User: What is the target, and where does the binder sit on it?

Advisor: It is a C4-type zinc ribbon domain-containing protein from Bacteroidota. The site is a helical stretch where hydrophobic side chains alternate with asparagines and charged residues, and a 75-residue minibinder lies along it with two helices. All structures and outcomes here are computed by modelling the interface, not measured.

User: Here is the target sequence: MTVQKSYSVEDKLKALFNVQAFDSKLDKLRAVRGELPLEVSDLEDEITGLDTRIQNIENEIDELKEKIRVNNQKIVDSNSLIKKYSEQLNNVKNNREYEALNKEVELQGLEILAAEKRINDSNKIIEEKNMMIETVKGALENRSSDLEHKKSELTEIVAETEKEEEILLKERLEVEKHVDEKLLKAYDRIRNNVKNGIAIAPVLRSSCGGCFAKLPPQLEADIRSYKKIVICEHCGRVLVDAKLAGIAEEEIVEEEKPKLRRRLGAKKEEE

And here is the starting binder, our first baseline: GDDDDDDEKKIKKKFIKKFMGKIIDMIGTTEQRIIEAEPNADTPEGIERLKQLLETLIALYETLIFLLQQLAALN

Computed backbone of the complex, before any changes:
Amino acid sequence: MTVQKSYSVEDKLKALFNVQAFDSKLDKLRAVRGELPLEVSDLEDEITGLDTRIQNIENEIDELKEKIRVNNQKIVDSNSLIKKYSEQLNNVKNNREYEALNKEVELQGLEILAAEKRINDSNKIIEEKNMMIETVKGALENRSSDLEHKKSELTEIVAETEKEEEILLKERLEVEKHVDEKLLKAYDRIRNNVKNGIAIAPVLRSSCGGCFAKLPPQLEADIRSYKKIVICEHCGRVLVDAKLAGIAEEEIVEEEKPKLRRRLGAKKEEE
Amino acid sequence: GDDDDDDEKKIKKKFIKKFMGKIIDMIGTTEQRIIEAEPNADTPEGIERLKQLLETLIALYETLIFLLQQLAALN
């Protein structure tokens, strides 16, 4: 059974502003946690790209080795043909047949020389590609080490932010007990429809603190009176007096602590 | 030999000598490539290239020796 207490408009607005303050802190905390996986994902993509590059170079080397095997076989076949043609000289009956055999020997000799050149050229390319693989493997090892380090840092930051999130949610739950269910639902609806997370806006310099539209002087008087809940006609946010916003912020101010430092983003600066 | 046999032998000798000339040219080119390949025969690929060149040289010399025997048999 929920004990229902009648709260003033001022008390309700103060509680809502405090709920919003906790929700804003939660959003900032979640944003920090959401940004860290992008660096890990970028490194994973880079590593995948390096692995693919190595595989492509290895495939190119395999093609060159096959080309070498084919050309070695051509040399063997050509030498066999030259020997065969030399043996056939005993069976030749006329000048036309002799000239054909001599032409064939010339052609096979040229094939041997061309095939040997292709083998030599292919071997030089293989040597170059093997050196390329060693360079890419070095880069792969370096990026893999970077990834492991960043994953460890991510795990630490996630653990720290989960503890802080739990504390903030508990505190939010206590403050929200002072706000009726209808008003809290209205707050949630407004907050989900605004991009900056401000559903309860202080009046600043005669303007809405959320959309910065100028407010009529009578509306400012109504806000300061706390007789009713006042809505910004331009953006739909709930308006509160700046003094109330300052008091509410003081009640939820946390001590400055040396915590939640982004070691992943902190780098040694060269001056 | 008869006149027809002598003409046939003369023609055959001519083409054997032409064939031998082509083999000798190929031997020379192969020997030059072996000389060029020897300084770099400290890798598996360089050793395989040198092996193939030597096998080709041996095959060419065997053919040349066969042709010399054929030429001698026509005398």
């Amino acid at each position: 059974m929920t004990v229902q207490k009648s709260y003033s408009v001022e008390d309700k607005l103060k509680a809502l502003f405090n709920v919003q303050a906790f929700d804003s802190k939660l959003d900032k905390l979640r944003a920090v946690r959401g940004e860290l996986p992008l660096e890990v994902s970028d490194l994973e993509d880079e590593i995948t790209g390096l692995d693919t590059r190595i595989q492509n170079i290895e495939n190119e080397i395999d093609e060159l080795k096959e080309k070498i095997r084919v050309n070695n076989q051509k040399i063997v076949d050509s030498n066999s043909l030259i020997k065969k043609y030399s043996e056939q000289l005993n069976n030749v009956k006329n000048n036309r047949e002799y000239e054909a055999l001599n032409k064939e020997v010339e052609l096979q000799g040229l094939e041997i020389l061309a095939a040997e050149k292709r083998i030599n050229d292919s071997n030089k390319i293989i040597e170059e590609k093997n050196m390329m693989i060693e360079t890419v493997k070095g880069a792969l090892e370096n990026r893999s080490s970077d990834l492991e380090h960043k994953k460890s840092e991510l795990t630490e930051i996630v653990a720290e932010t989960e503890k802080e999130e739990e504390i903030l949610l508990k505190e939010r739950l206590e403050v929200e007990k002072h706000v009726d269910e209808k008003l809290l639902k209205a707050y949630d609806r407004i907050r989900n429809n605004v991009k900056n997370g401000i559903a309860i806006a202080p009046v600043l310099r005669s303007s809405c603190g959320g959309c910065f539209a100028k407010l009529p002087p009578q509306l400012e008087a109504d806000i300061r009176s706390y007789k009713k809940i006042v809505i910004c006609e331009h953006c739909g946010r709930v308006l509160v007096d700046a003094k109330l916003a300052g008091i509410a912020e003081e009640e939820i101010v946390e001590e400055e602590k040396p915590k939640l430092r982004r070691r992943l983003g902190a780098k040694k600066e060269e001056e | 030999g008869d006149d027809d046999d002598d003409d046939e032998k003369k023609i055959k000798k001519k083409f054997i000598k032409k064939f031998m000339g082509k083999i000798i040219d190929m031997i020379g080119t192969t020997e030059q490539r072996i000389i060029e390949a020897e300084p770099n025969a400290d890798t598996p690929e360089g050793i395989e290239r040198l092996k193939q060149l030597l096998e080709t040289l041996i095959a060419l010399y065997e053919t040349l020796i066969f042709l010399l025997q054929q030429l001698a048999a026509l005398n």

What does the swap I11Y do?

Advisor: It comes out behind in the prediction. Binder Ile11, in the first helix, packs against target Tyr98. With tyrosine there, the binder cannot be placed reliably, so a bulky ring may fit poorly where the branched side chain sits.

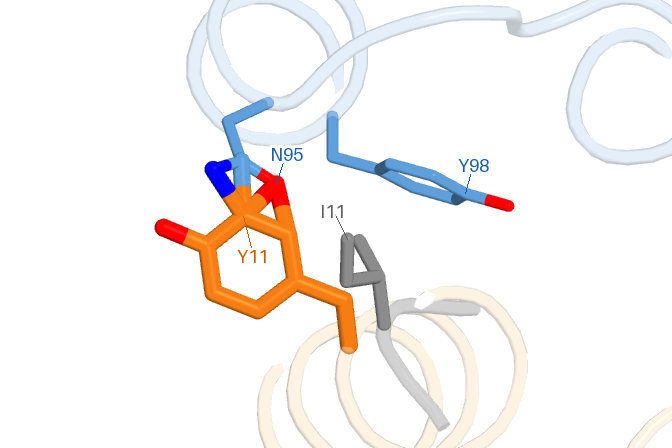
I11Y near target Asn95 and Tyr98, with the old side chain gray, the new one orange and target residues blue. Only one of the repeated predictions is pictured each time, with dashes for its possible hydrogen bonds; the text goes by what most predictions agree on, which may be fewer bonds.

User: What about I23W?

Advisor: That variant falls far behind. Binder Ile23, also in the first helix, only grazes target Ile82 and Val105. Tryptophan might be too large for the gap, but the modelled complex is too uncertain to show it.

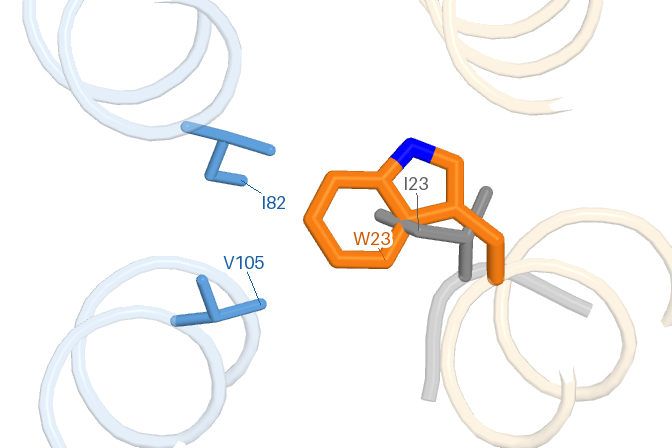
I23W laid onto the earlier design's pose, beside target Ile82 and Val105.

User: And F19H?

Advisor: The prediction puts it behind. Binder Phe19 nestles against target Tyr85, Ser86, Leu89 and Val105, with a backbone hydrogen bond to Asn102. Histidine yields no dependable pose, plausibly because a smaller, polar ring suits this largely hydrophobic patch less well.

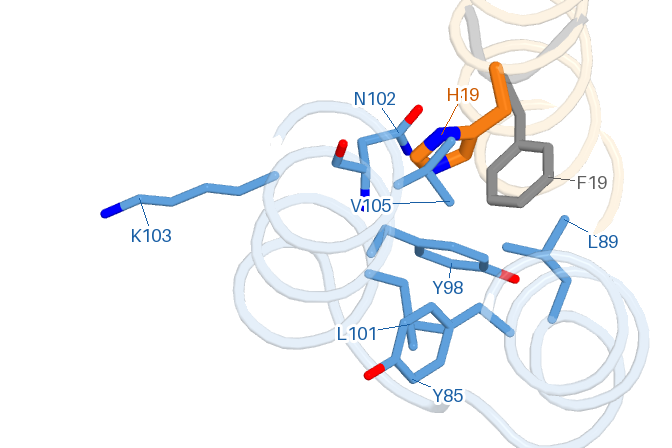
F19H overlaid on the earlier pose, among target residues including Tyr85, Leu89, Asn102 and Val105.

User: How does I11H fare?

Advisor: It comes out far behind. In place of the isoleucine's packing on target Tyr98, there is again no trustworthy arrangement. Both replacements are rings with polar groups, which suggests this spot prefers an aliphatic side chain.

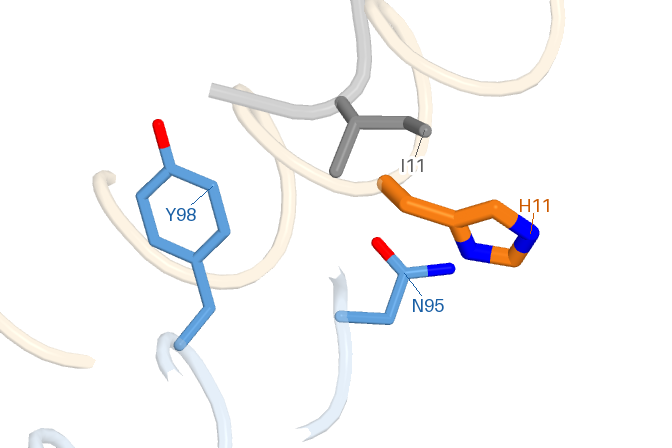
I11H beside target Asn95 and Tyr98.

User: What happens with I16F?

Advisor: It comes out level with the baseline. Binder Ile16, in the first helix, just brushes target Leu89, whereas phenylalanine packs against it. Meanwhile binder Lys18 loses contact with target Asn102, and binder Lys22 loses its salt bridge to target Glu106, perhaps cancelling the gain.

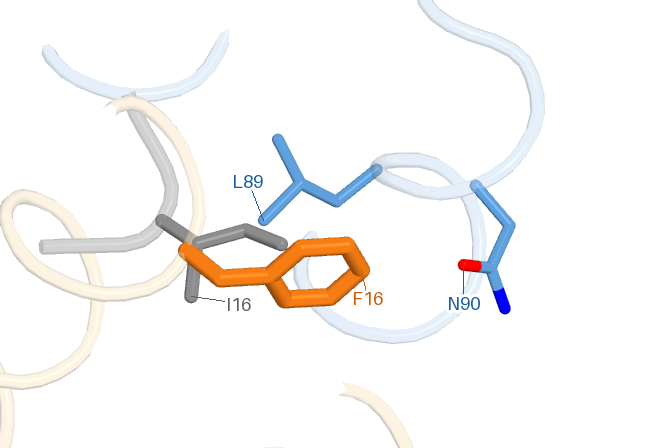
I16F near target Leu89 and Asn90.

User: What about T56N+Y61E?

Advisor: The pair comes out ahead in the prediction and becomes the baseline. In the second helix, binder Thr56 has only glancing contact with target Ile75, Asn79 and Ile112. Asparagine packs on Ile75 and hydrogen-bonds to target Asn79 and Glu116, as suits an amide that can both donate and accept. Binder position 61 has no lasting target contact before or after. Elsewhere, binder Arg33 lets go of target Leu113, and binder Glu45 of target Asn123. The new hydrogen bonds are a tempting explanation, but neither swap is tried alone.

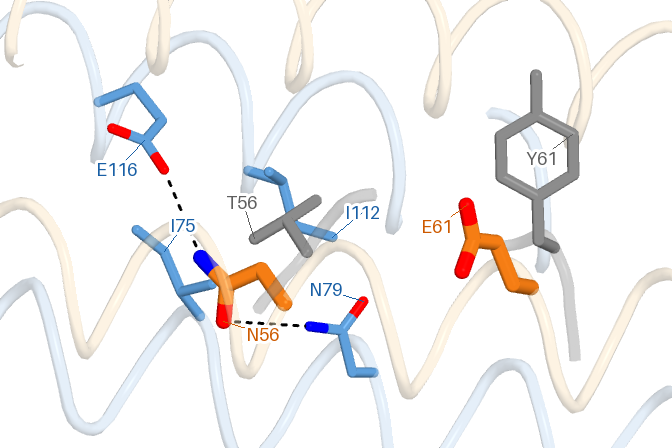
The T56N+Y61E variant, with target Ile75, Asn79, Ile112 and Glu116.

User: How does Q52Y do?

Advisor: The prediction is about unchanged. Binder Gln52, in the second helix, rests on target Asn72, and tyrosine does the same without adding a hydrogen bond. The binder's Lys18 contact with target Asn102 and Lys22 salt bridge to target Glu106 drop out.

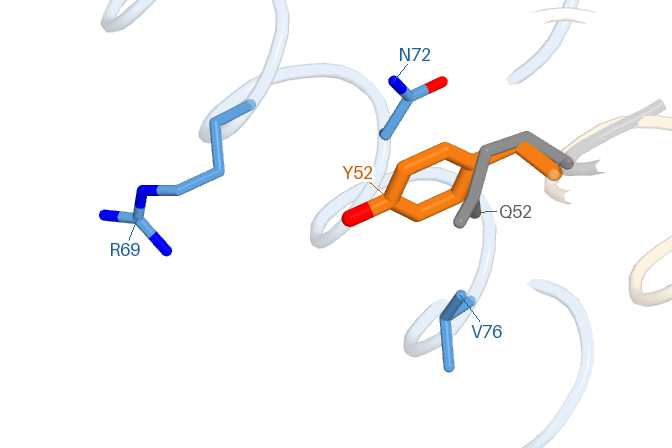
Q52Y with target Arg69, Asn72 and Val76.

User: And L67I?

Advisor: This one comes out ahead and is carried forward. Either side chain packs on target Ser86 from the second helix, so the local contact does not explain the result. In the first helix, binder Ile16 now packs on target Leu89 and binder Phe19 on target Leu101, while binder Ile11 leaves target Tyr98. The changed branching may let the binder settle more snugly onto those leucines.

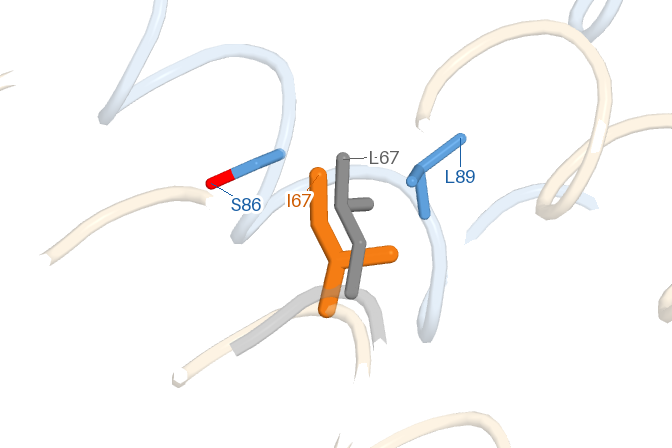
L67I beside target Ser86 and Leu89.

User: What does L53Y do?

Advisor: It ends up even with the baseline. Binder Leu53, in the second helix, scarcely reaches target Glu116, and tyrosine packs against it. A ring lying on a charged side chain apparently adds little by itself.

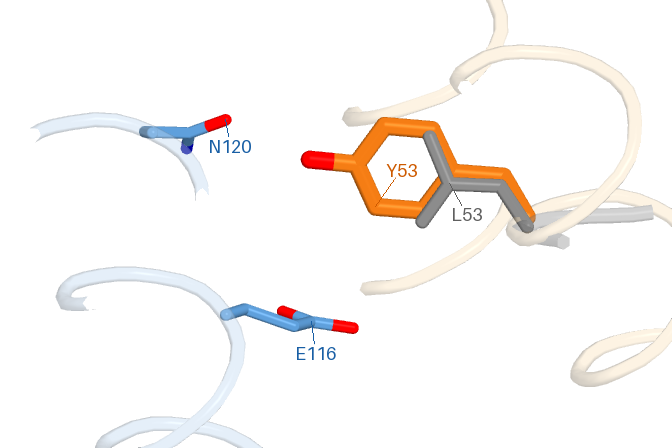
L53Y near target Glu116 and Asn120.

User: What about Q52H?

Advisor: The prediction places it ahead, making it the baseline. Histidine keeps the glutamine's packing on target Asn72 and adds a hydrogen bond to it. Since tyrosine only packs and brings no gain, a well-placed ring nitrogen may matter more than the ring itself.

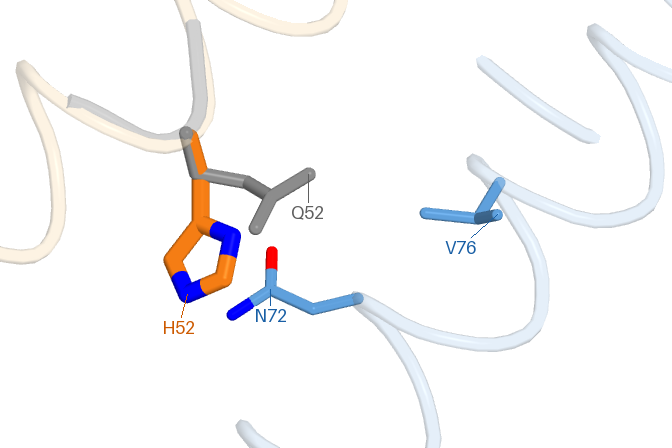
Q52H with target Asn72 and Val76.

User: How does T63I fare?

Advisor: It comes out neither ahead nor behind. Binder Thr63, in the second helix, lightly touches target Ile82, Lys83 and Ser86. Isoleucine packs on Ile82 and Lys83, a reasonable match for their hydrocarbon surfaces, and the contacts leave the lack of benefit unexplained.

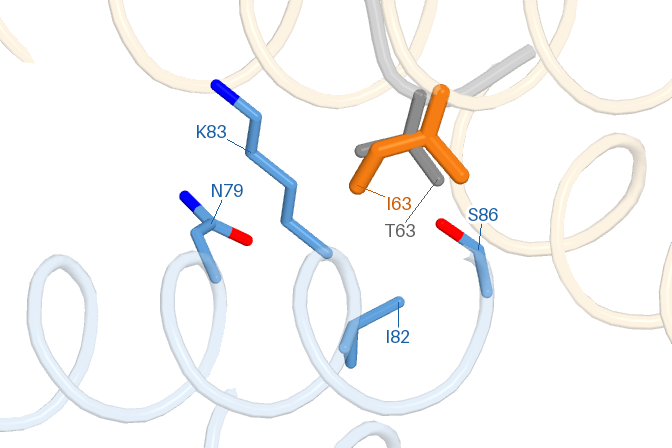
T63I among target Asn79, Ile82, Lys83 and Ser86.

User: And F66H?

Advisor: The prediction stays about level. Histidine lies on target Ser86 and Glu87 just as binder Phe66 does, and this polar surface seems to accept either ring. Further along the second helix, binder Gln70 trades its hydrogen bond with target Asn90 for packing on it and a bond to the Ser86 backbone.

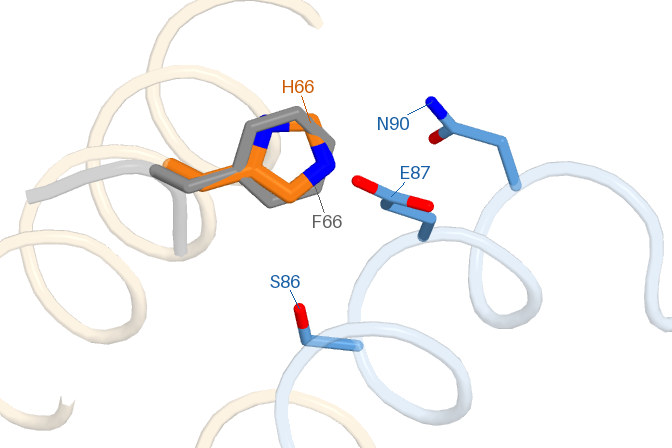
F66H beside target Ser86, Glu87 and Asn90.

User: What happens with K18E+R49E?

Advisor: Together they come out even. Reversing the charge of binder Lys18 removes its salt bridge to target Glu99, though packing on target Asn102 remains. Binder Arg49, in the second helix, packs on target Ile119; glutamate keeps that, packs on target Asn120 and hydrogen-bonds to Asn120 and Asn123. Binder Glu45 and Leu53 also gain packing, on target Ile126 and Glu116 respectively. Gains and losses may offset, but the swaps cannot be judged separately.

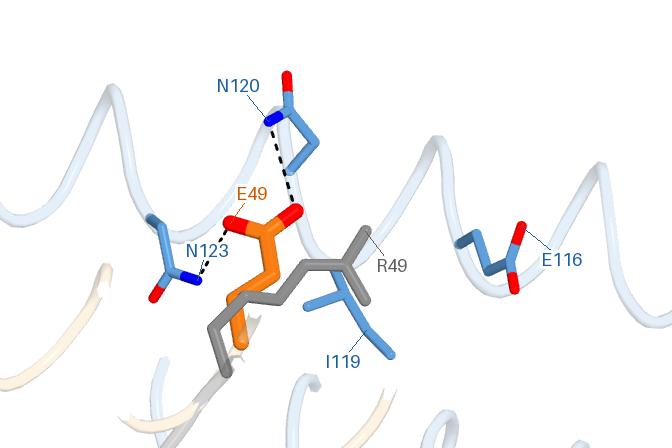
R49E with target Glu116, Ile119, Asn120 and Asn123.

User: How does R33F do?

Advisor: It comes out ahead and joins the baseline. Binder Arg33, in the first helix, forms a salt bridge with target Glu116. Phenylalanine instead spreads over target Leu113, Glu116, Lys117 and Asn120, and even the charged ones offer hydrocarbon stems for a ring to cover. Binder Arg49 takes over the salt bridge and hydrogen-bonds to the Glu116 backbone and to Asn120. The likely advantage is added packing with the charge still paired.

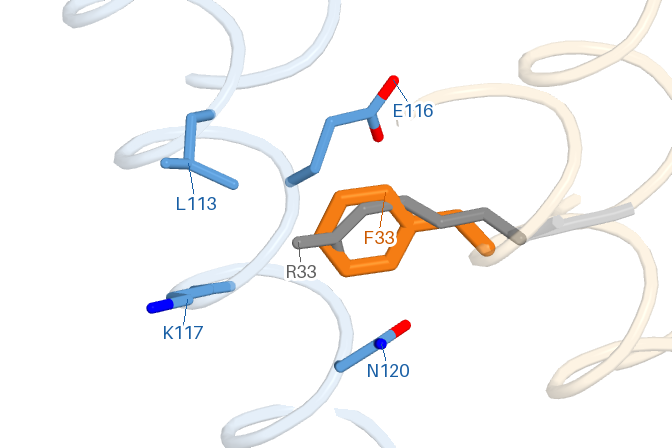
R33F against target Leu113, Glu116, Lys117 and Asn120.

User: What about F66L?

Advisor: It finishes level in the prediction. Leucine packs on target Lys83 in place of the phenylalanine's contacts with Ser86 and Glu87. With histidine also tolerated, this binder position seems undemanding.

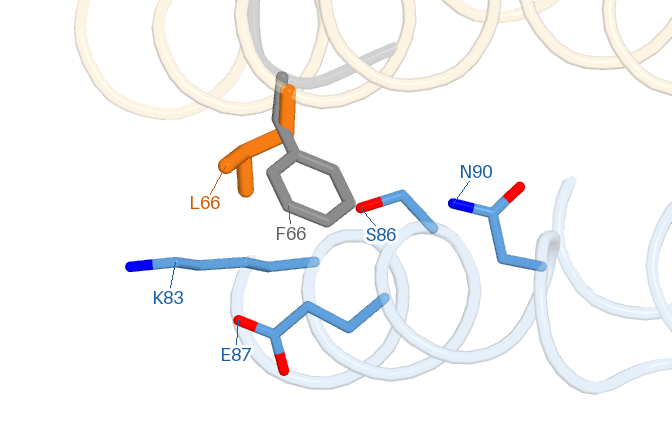
F66L near target Lys83, Ser86, Glu87 and Asn90.

User: Which design is best overall?

Advisor: The one carrying T56N+Y61E+L67I+Q52H+R33F. It comes out far ahead of the start in the prediction, with a confidently modelled interface.

Its sequence is: GDDDDDDEKKIKKKFIKKFMGKIIDMIGTTEQFIIEAEPNADTPEGIERLKHLLENLIALEETLIFILQQLAALN

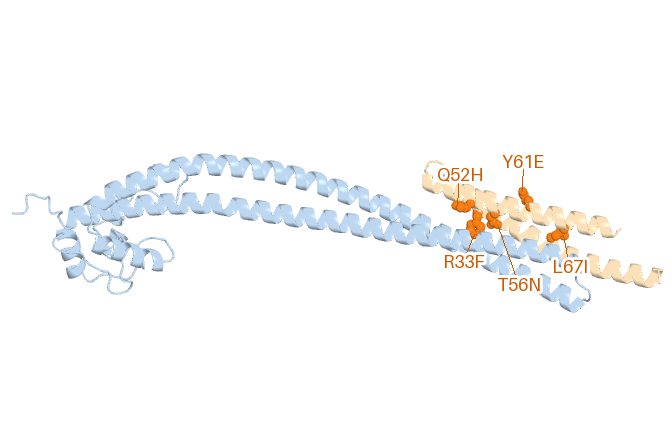
The final complex, with the target pale blue, the binder pale orange and side chains that differ from the start as orange spheres.

User: So what does this target want from a binder?

Advisor: The predictions favor hydrophobic anchors along the first helix: binder Phe19 on the target patch around Tyr85, Leu89, Leu101 and Val105, and binder Phe33 by target Leu113. Binder Phe15 and Met26 add packing, and binder Lys18 and Lys22 pair with target Glu99 and Glu106, though none is swapped alone.

On the second helix, they favor polar partners: binder Arg49 for target Glu116 and Asn120, and binder Asn56, introduced with Glu61, for target Asn79 and Glu116. Histidine is preferred at binder position 52, although only its packing on target Asn72 persists in the final model. Isoleucine is preferred at 67, while 66 is permissive.

Extra packing at binder positions 16, 53 or 63 brings no clear predicted benefit. The swaps to avoid, by these predictions, are tyrosine or histidine at 11, histidine at 19 and tryptophan at 23.